Side-chain replacements in a minibinder against an AraC-type transcriptional regulator

The target is a transcriptional regulator from Pseudomonadota with an AraC-type DNA-binding domain, and the sequence used may cover only one domain of the protein.

Target sequence: SNAGSQPKLTEAVSLMEANIEEPLSTDDIAYYVGVSRRQLERLFKQYLGTVPSKYYLELRLNRARQLLQQTSKSIVQIGLACGFSSGPHFSSTYRNHFNITPREERAQRAQPG

Its site combines a largely nonpolar patch with an acidic edge. The binder is a 63-residue miniprotein with two helices.

Starting binder: MSRREREKLIEMYEKLLAQYERVKARRRARAAAGGSSPELAEDDEMIALIYDFLQETARLLAQ

In silico complex, binder last:
Amino acid sequence: SNAGSQPKLTEAVSLMEANIEEPLSTDDIAYYVGVSRRQLERLFKQYLGTVPSKYYLELRLNRARQLLQQTSKSIVQIGLACGFSSGPHFSSTYRNHFNITPREERAQRAQPG
Amino acid sequence: MSRREREKLIEMYEKLLAQYERVKARRRARAAAGGSSPELAEDDEMIALIYDFLQETARLLAQ
């Protein structure tokens, strides 16, 4: 992707990936990679077509999906592991993104024997 | 379970309980005001969802 040609964007994405359970603020990410918040937002918009917070949320939801599919951890534990402090918010946010709830995701894994 | 994980579960439980009570109160008010069937069904879904999370969080805390 075009992100690979921008070292500061690559660093920001890597930092997000390393901090799924306790998500960093956009300001903290900008600070750690050495750019202003405005510059970080510009890089995300230009190269990824989105804002840092939306991209980060999608990373966390993708990790949650992997955990739902690959482990026996409870839905509550998965939400916490992916930085969600509200079970219902995790469930609704997950459903909005994947069109099924975490509970439905887990149930699909159990059925396809 | 770590001490930090237990603290997060306690915080989640407290927030869930507060949300549970708020949604139940909203449902009562909507029903009394002649709320539509889809509105009441939406509240019922949220109440059930919160209840499921309350039960699971409580189960984890009991370990």

From the binder's first helix, R4 forms a salt bridge with target E22, and K8 with both E21 and E22. Binder K8, L9 and M12 gather around target L80, while L16 meets P88. From the second helix, L49 also rests on target P88, F53 lies against I75, V76, G87, P88 and S91, and E56 and L60 between them cover S74, V76 and Q77. All structures and binding effects described here are computed estimates, which only experiments could confirm.

Variant 1. The replacements L9Y and F53D alter both binder helices, at the leucine touching target L80 and the phenylalanine spanning the patch around V76 and P88. The result is a far poorer predicted binder than the start, with no reliable model of the complex. Putting a carboxylate on a largely nonpolar surface is a likely cause, although its effect cannot be separated from that of the bulkier Y9.

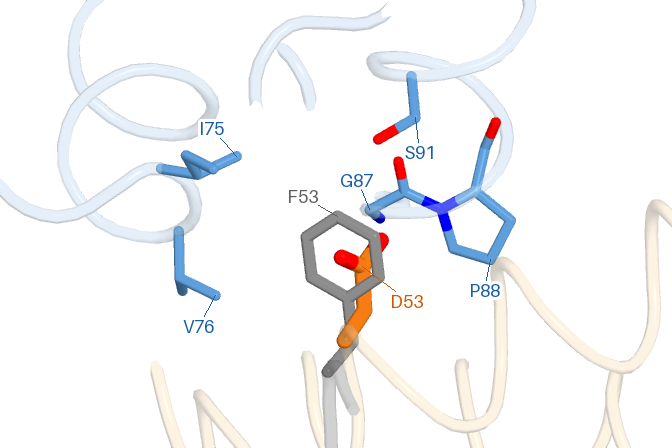
Binder F53D is shown with target I75, V76, G87, P88 and S91, with the old side chain gray, the new one orange and target residues blue, as in all close-ups. These views use one predicted model apiece and draw its polar contacts as dashes; the description keeps to bonds found in a majority of the models.

Variant 2. R4P, L9R, I50T and F53V change the binder's salt bridge to target E22, its packing against L80, a glancing contact with P88 and its central aromatic ring. This combination is far inferior to the start by the score, and its placement on the target is uncertain. Proline may disturb the first helix, arginine brings charge to a nonpolar contact, and valine covers less surface than phenylalanine, so any could contribute.

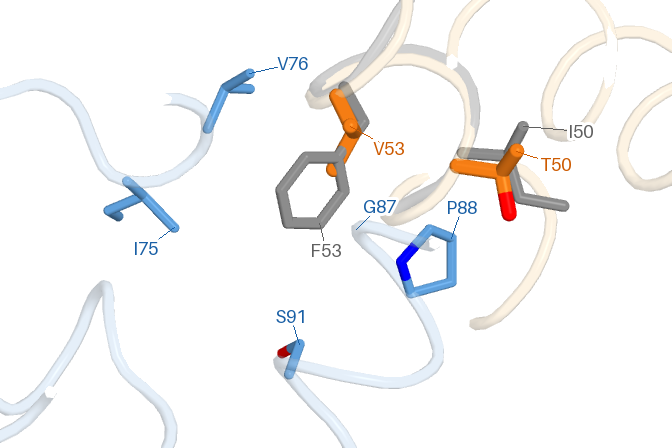
Binder F53V and I50T are overlaid on the earlier design's pose beside target I75, V76, G87, P88 and S91.

Variant 3. F53Q removes the binder's ring from the central patch, while E56F replaces a glutamate that hydrogen-bonds to target S74 and lies against V76. Together they are predicted to be strongly deleterious, and no dependable binding arrangement emerges. A new ring one helical turn away apparently cannot make up for what these two positions lose.

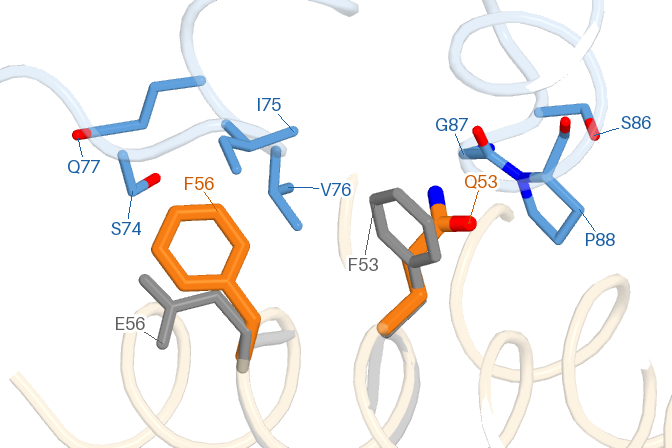
Binder F53Q and E56F are superimposed on the earlier pose, with target S74 to Q77 and S86 to P88.

Variant 4. A31G changes a binder residue with no persistent target contact, and I50E one that only grazes target P88. The pair gives a better predicted binder and becomes the running best. G31 stays out of contact and E50 still grazes P88, while packing against target S74 passes from binder E56 to L60. Glutamate may suit a partly exposed position better than isoleucine, but the contacts do not explain the gain or assign it to either replacement.

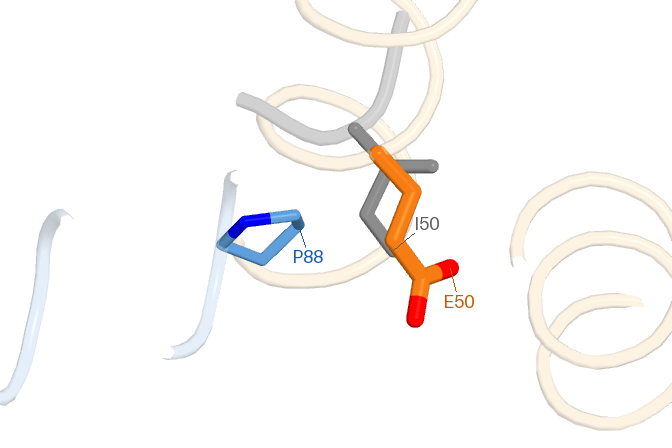
Binder I50E appears beside target P88.

Variant 5. K8Y, L49E, F53Q and E56D affect the binder lysine that pairs with target E21 and E22, along with three residues covering the surface around V76 and P88. By the score, this variant is far inferior to the running best, and it has no trustworthy bound model. Losing charge pairing and nonpolar coverage at once probably leaves too little to hold the helices on the site.

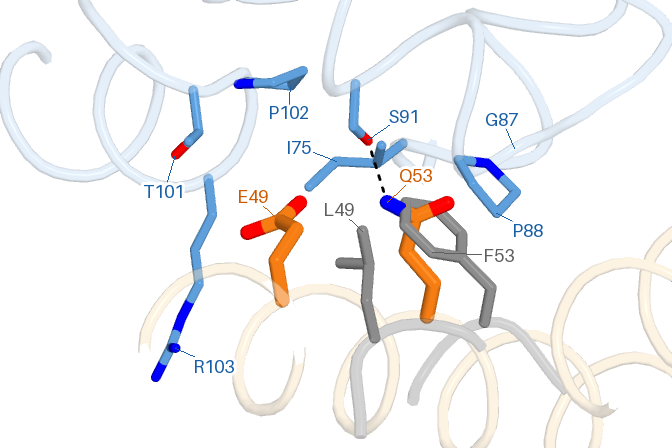
Binder F53Q and L49E are drawn with target I75, G87, P88, S91 and T101 to R103.

Variant 6. F53Y adds a hydroxyl to the binder ring that contacts target I75, V76, G87, P88 and S91. The replacement is predicted to be neutral and is not kept. Tyrosine preserves most of the packing and forms hydrogen bonds to target S91 and the backbone of G87. Those bonds may only repay the cost of taking the hydroxyl out of water.

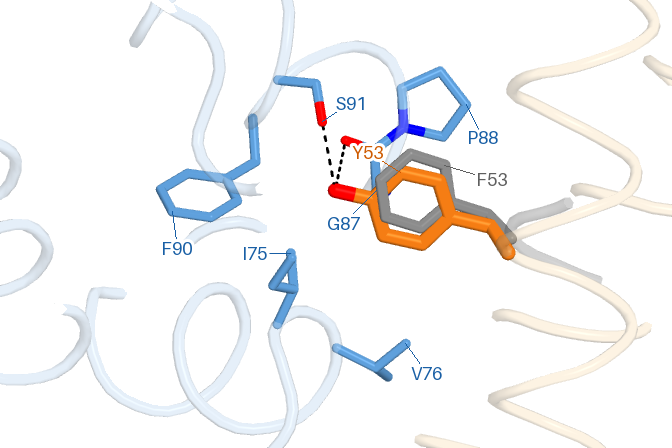
Binder F53Y is seen among target I75, V76, G87, P88, F90 and S91.

Variant 7. R59K exchanges one positive side chain for another where the binder's second helix brushes target S74. The variant is about level with the running best by the score, so R59 stays. Lysine makes no lasting contact, which suggests that the arginine's marginal touch contributes little.

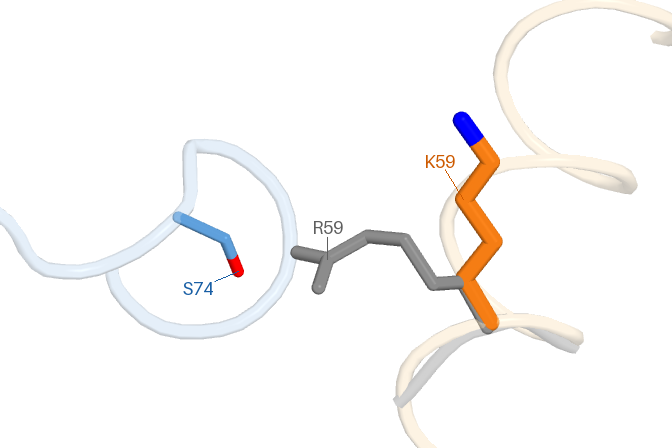
Binder R59K is shown with target S74.

Variant 8. E5D, L9K, L16M and R59T replace binder residues that respectively hydrogen-bond to target Q77, rest on L80, meet P88 and skim S74. The set is predicted to be strongly deleterious, and the complex cannot be modelled with confidence. A charged lysine against L80 is a plausible cause, and the shorter aspartate may fail to reach Q77, but neither is tested alone.

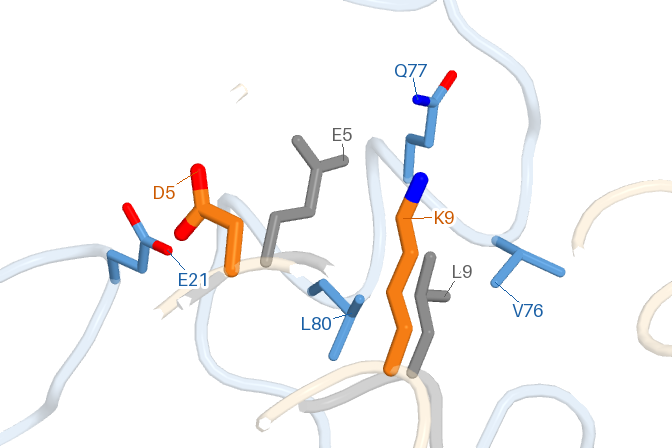
Binder L9K and E5D are laid over the earlier pose near target E21, V76, Q77 and L80.

Variant 9. M12L replaces the first-helix methionine lying against target L80 and S85. This single change makes a far poorer predicted binder, without a credible bound arrangement. Both residues are nonpolar, so shape is the likely issue: branched leucine may not fit where the slender, flexible methionine does.

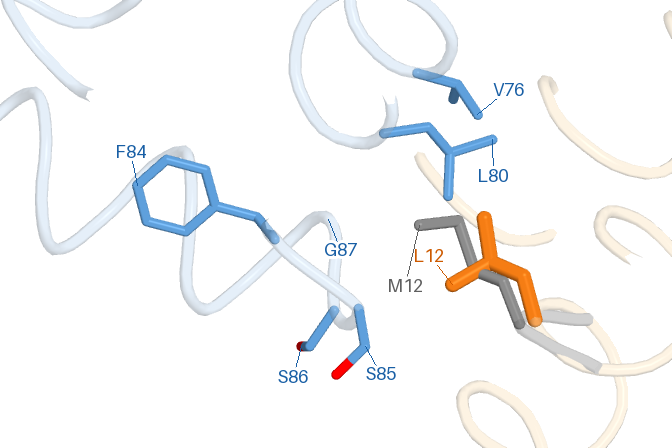
Binder M12L appears with target V76, L80 and F84 to G87.

Variant 10. D52F puts an aromatic ring in place of a second-helix aspartate that has no regular target partner. It is superior by the score and is carried into the running best. F52 packs against target R103, and binder L49 gains contact with S91, although E56 loses its contact with V76. The ring probably helps by extending the interface, since arginine offers both an aliphatic stem and a flat charged group to an aromatic face.

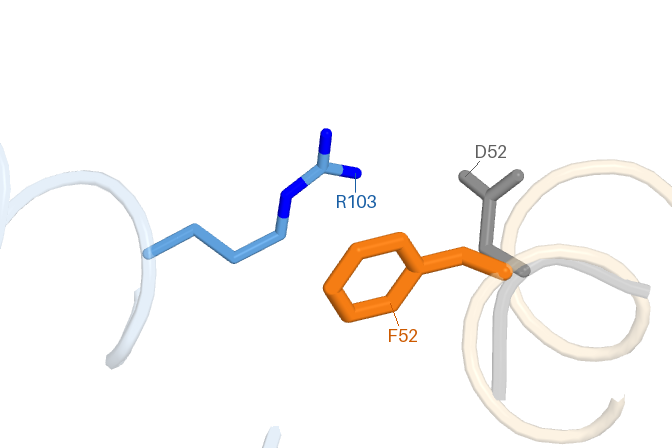
Binder D52F is drawn beside target R103.

Variant 11. M12A and F52S shrink the binder side chains that cover target L80 and S85 on one side and R103 on the other. The outcome is a poorer predicted binder. A12 scarcely reaches its former partners, while S52 hydrogen-bonds to R103. Other contacts shift, with binder R4 gaining a salt bridge to target E21 and binder E5 losing its hydrogen bond to Q77. The new contacts seem insufficient to offset the reduced packing, though the complex is still modelled, perhaps because alanine leaves a gap at position 12 where leucine crowds.

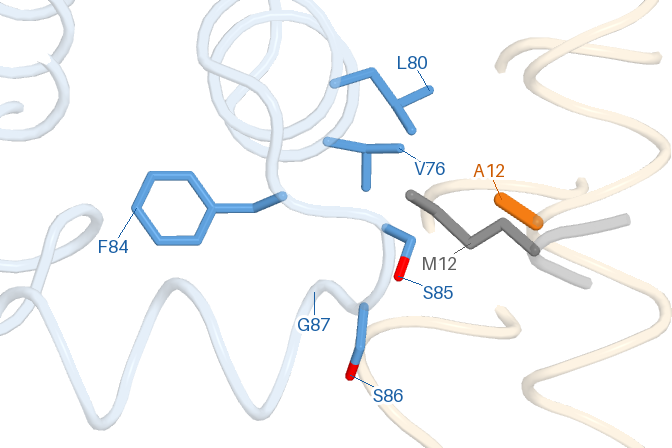
Binder M12A is shown against target V76, L80 and F84 to G87.

Variant 12. F52E and F53Y alter the binder's neighboring rings, which lie on target R103 and the central patch. The pair is predicted to be deleterious. E52 forms a salt bridge with R103, and Y53 again hydrogen-bonds to target S91 and the G87 backbone. Because F53Y alone is neutral in variant 6, F52E is the likelier cause, suggesting that an exposed charge pair is worth less here than aromatic packing.

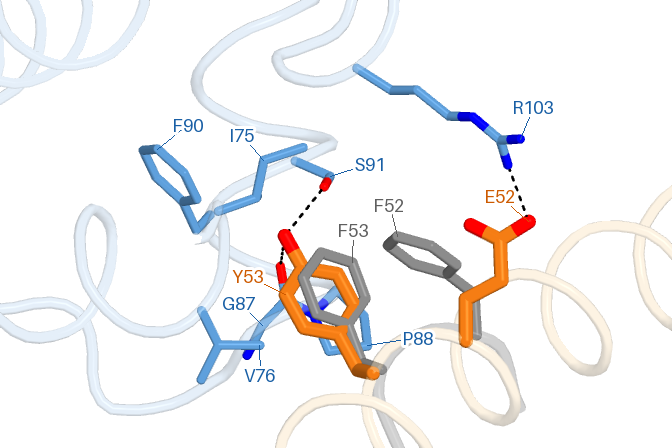
Binder F53Y and F52E appear with target I75, V76, G87, P88, F90, S91 and R103.

Variant 13. F53Q, this time alone, replaces the binder ring spanning target I75, V76, G87, P88 and S91. The variant is far inferior by the score and has no convincing position on the target. A flexible polar amide presumably cannot reproduce the ring's broad nonpolar contact. This replacement could by itself account for the losses in variants 3 and 5, though their other changes may also matter.

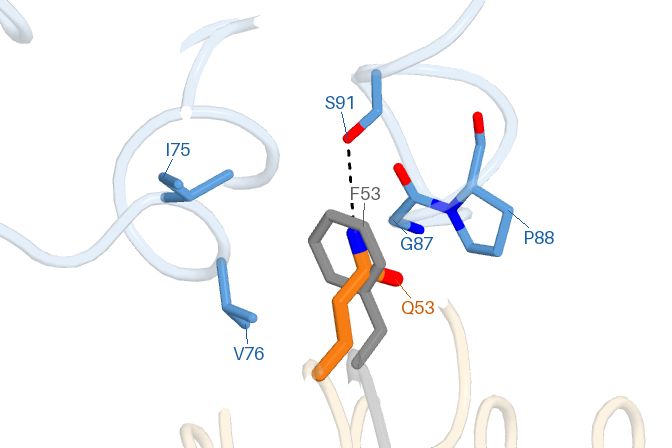
Binder F53Q is seen with target I75, V76, G87, P88 and S91.

Variant 14. K8R, E50M, F52Q and F53V change the binder's partner for target E21 and E22, its light touch on P88, and the rings on R103 and the central patch. A far poorer predicted binder results, with no reliable complex. As in variant 2, valine may be too small for position 53 despite being nonpolar, but the accompanying replacements prevent a firm attribution.

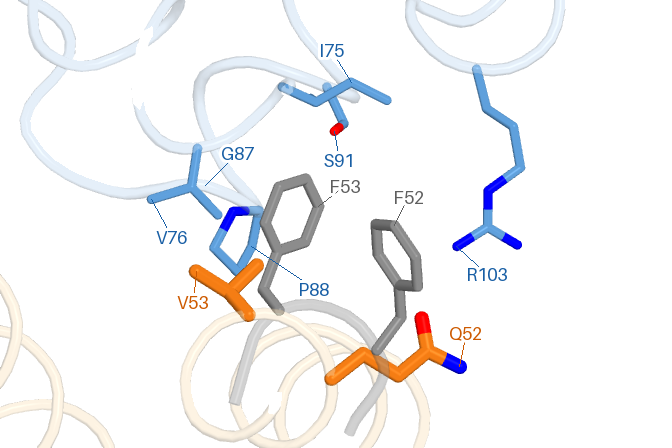
Binder F53V and F52Q are drawn near target I75, V76, G87, P88, S91 and R103.

Variant 15. L49W enlarges the second-helix leucine that sits against target P88 and S91. The change is predicted to be strongly deleterious, leaving the binding geometry unresolved. The indole is probably too bulky for this space and may keep the helix from settling on the target.

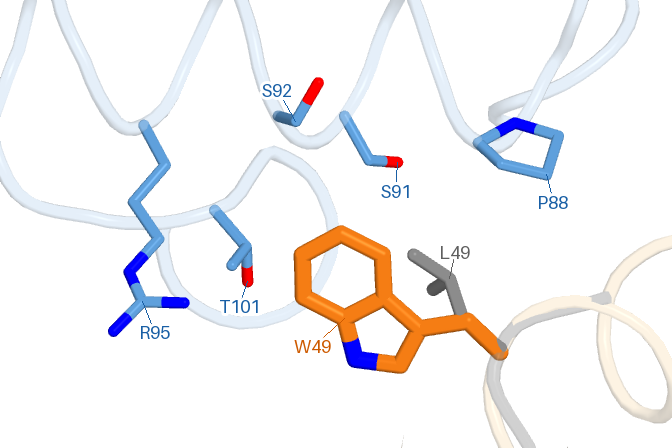
Binder L49W is shown among target P88, S91, S92, R95 and T101.

Variant 16. Q19H, S37G and A48E change binder positions without persistent target contacts, and F53Y modifies the ring on the central patch. The variant is a better predicted binder, and all four replacements enter the running best. E48 forms a salt bridge with target R103, Y53 hydrogen-bonds to S91 and the G87 backbone, and H19 and G37 have no regular partners. Given the neutral result for F53Y alone, the salt bridge is an attractive explanation, although no variant isolates it. Unlike variant 12, this design adds charge pairing to R103 while keeping F52 against it.

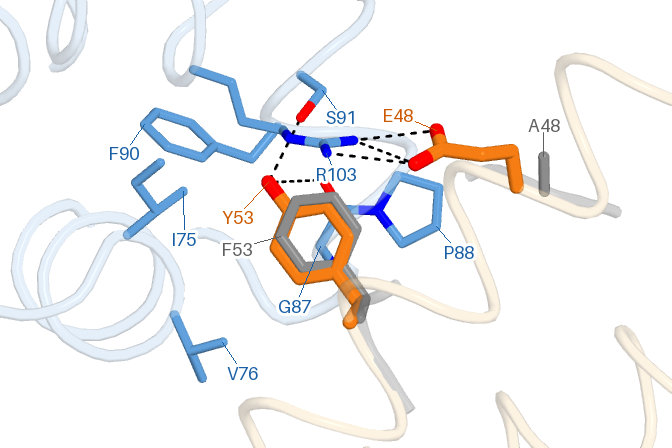
Binder F53Y and A48E appear beside target I75, V76, G87, P88, F90, S91 and R103.

Variant 17. E14P, E50I, F52Q and T57V replace a noncontacting first-helix glutamate, the binder residues resting on target P88 and R103, and a threonine grazing V76. Their combined effect is predicted to be neutral, and none is retained. Q52 hydrogen-bonds to R103, I50 and V57 touch the target only lightly, and P14 remains out of contact. Binder L9 and M12 gain packing on target V76, as H19 does on P88, while the E48 salt bridge and some packing by M12 and L60 are lost. These gains and losses may roughly cancel.

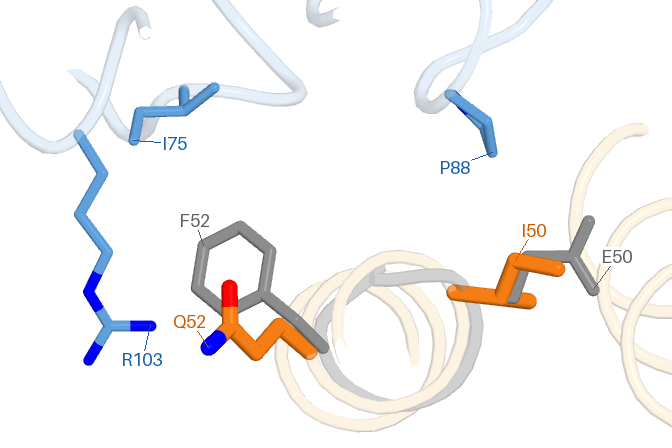
Binder F52Q and E50I are shown with target I75, P88 and R103.

Variant 18. A18V and R30H, at first-helix positions with no stable target contact, accompany F52Q and T57V, where the binder meets target R103 and skims V76. By the score the variant is far inferior, and its bound structure is uncertain. The last two replacements also occur in neutral variant 17, so context appears to matter. Valine and histidine may weaken the first helix, or the other changes in variant 17 may compensate for a loss; the contacts cannot decide.

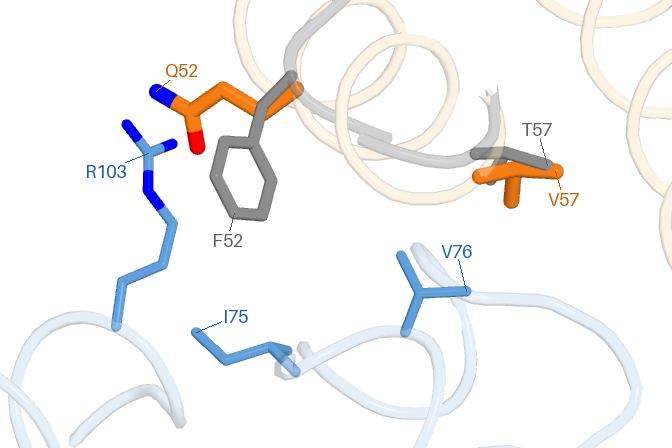
Binder F52Q and T57V are placed on the earlier design's pose with target I75, V76 and R103.

The best design overall is variant 16, a far better predicted binder than the start, with a confidently modelled interface. It carries A31G and I50E from variant 4, D52F from variant 10, and its own Q19H, S37G, A48E and F53Y.

Final binder: MSRREREKLIEMYEKLLAHYERVKARRRARGAAGGSGPELAEDDEMIELEYFYLQETARLLAQ

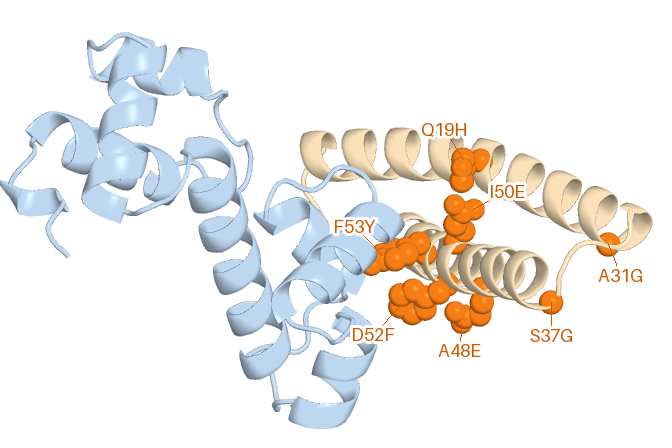
The whole final complex has the target in pale blue and the binder in pale orange, with side chains that differ from the start as orange spheres.

The predictions favor a binder with phenylalanine or tyrosine at position 53, covering target I75, V76, G87 and P88. Around it they favor nonpolar side chains of the appropriate shape, especially methionine at 12 against target L80 and leucine at 49 against P88 and S91. Binder leucines 9, 16 and 60 complete this surface, though none is tested alone. At the edges, the preferred design keeps positive R4 and K8 opposite the target's E21 and E22, and meets target R103 with an aromatic ring at 52, probably helped by glutamate at 48.

The predictions argue against small or nonaromatic polar residues at binder position 53, leucine at 12 and tryptophan at 49. Less directly, they disfavor charge at 9 and trading the ring at 52 for a polar contact. New hydrogen bonds and salt bridges look most promising where they leave the existing packing intact.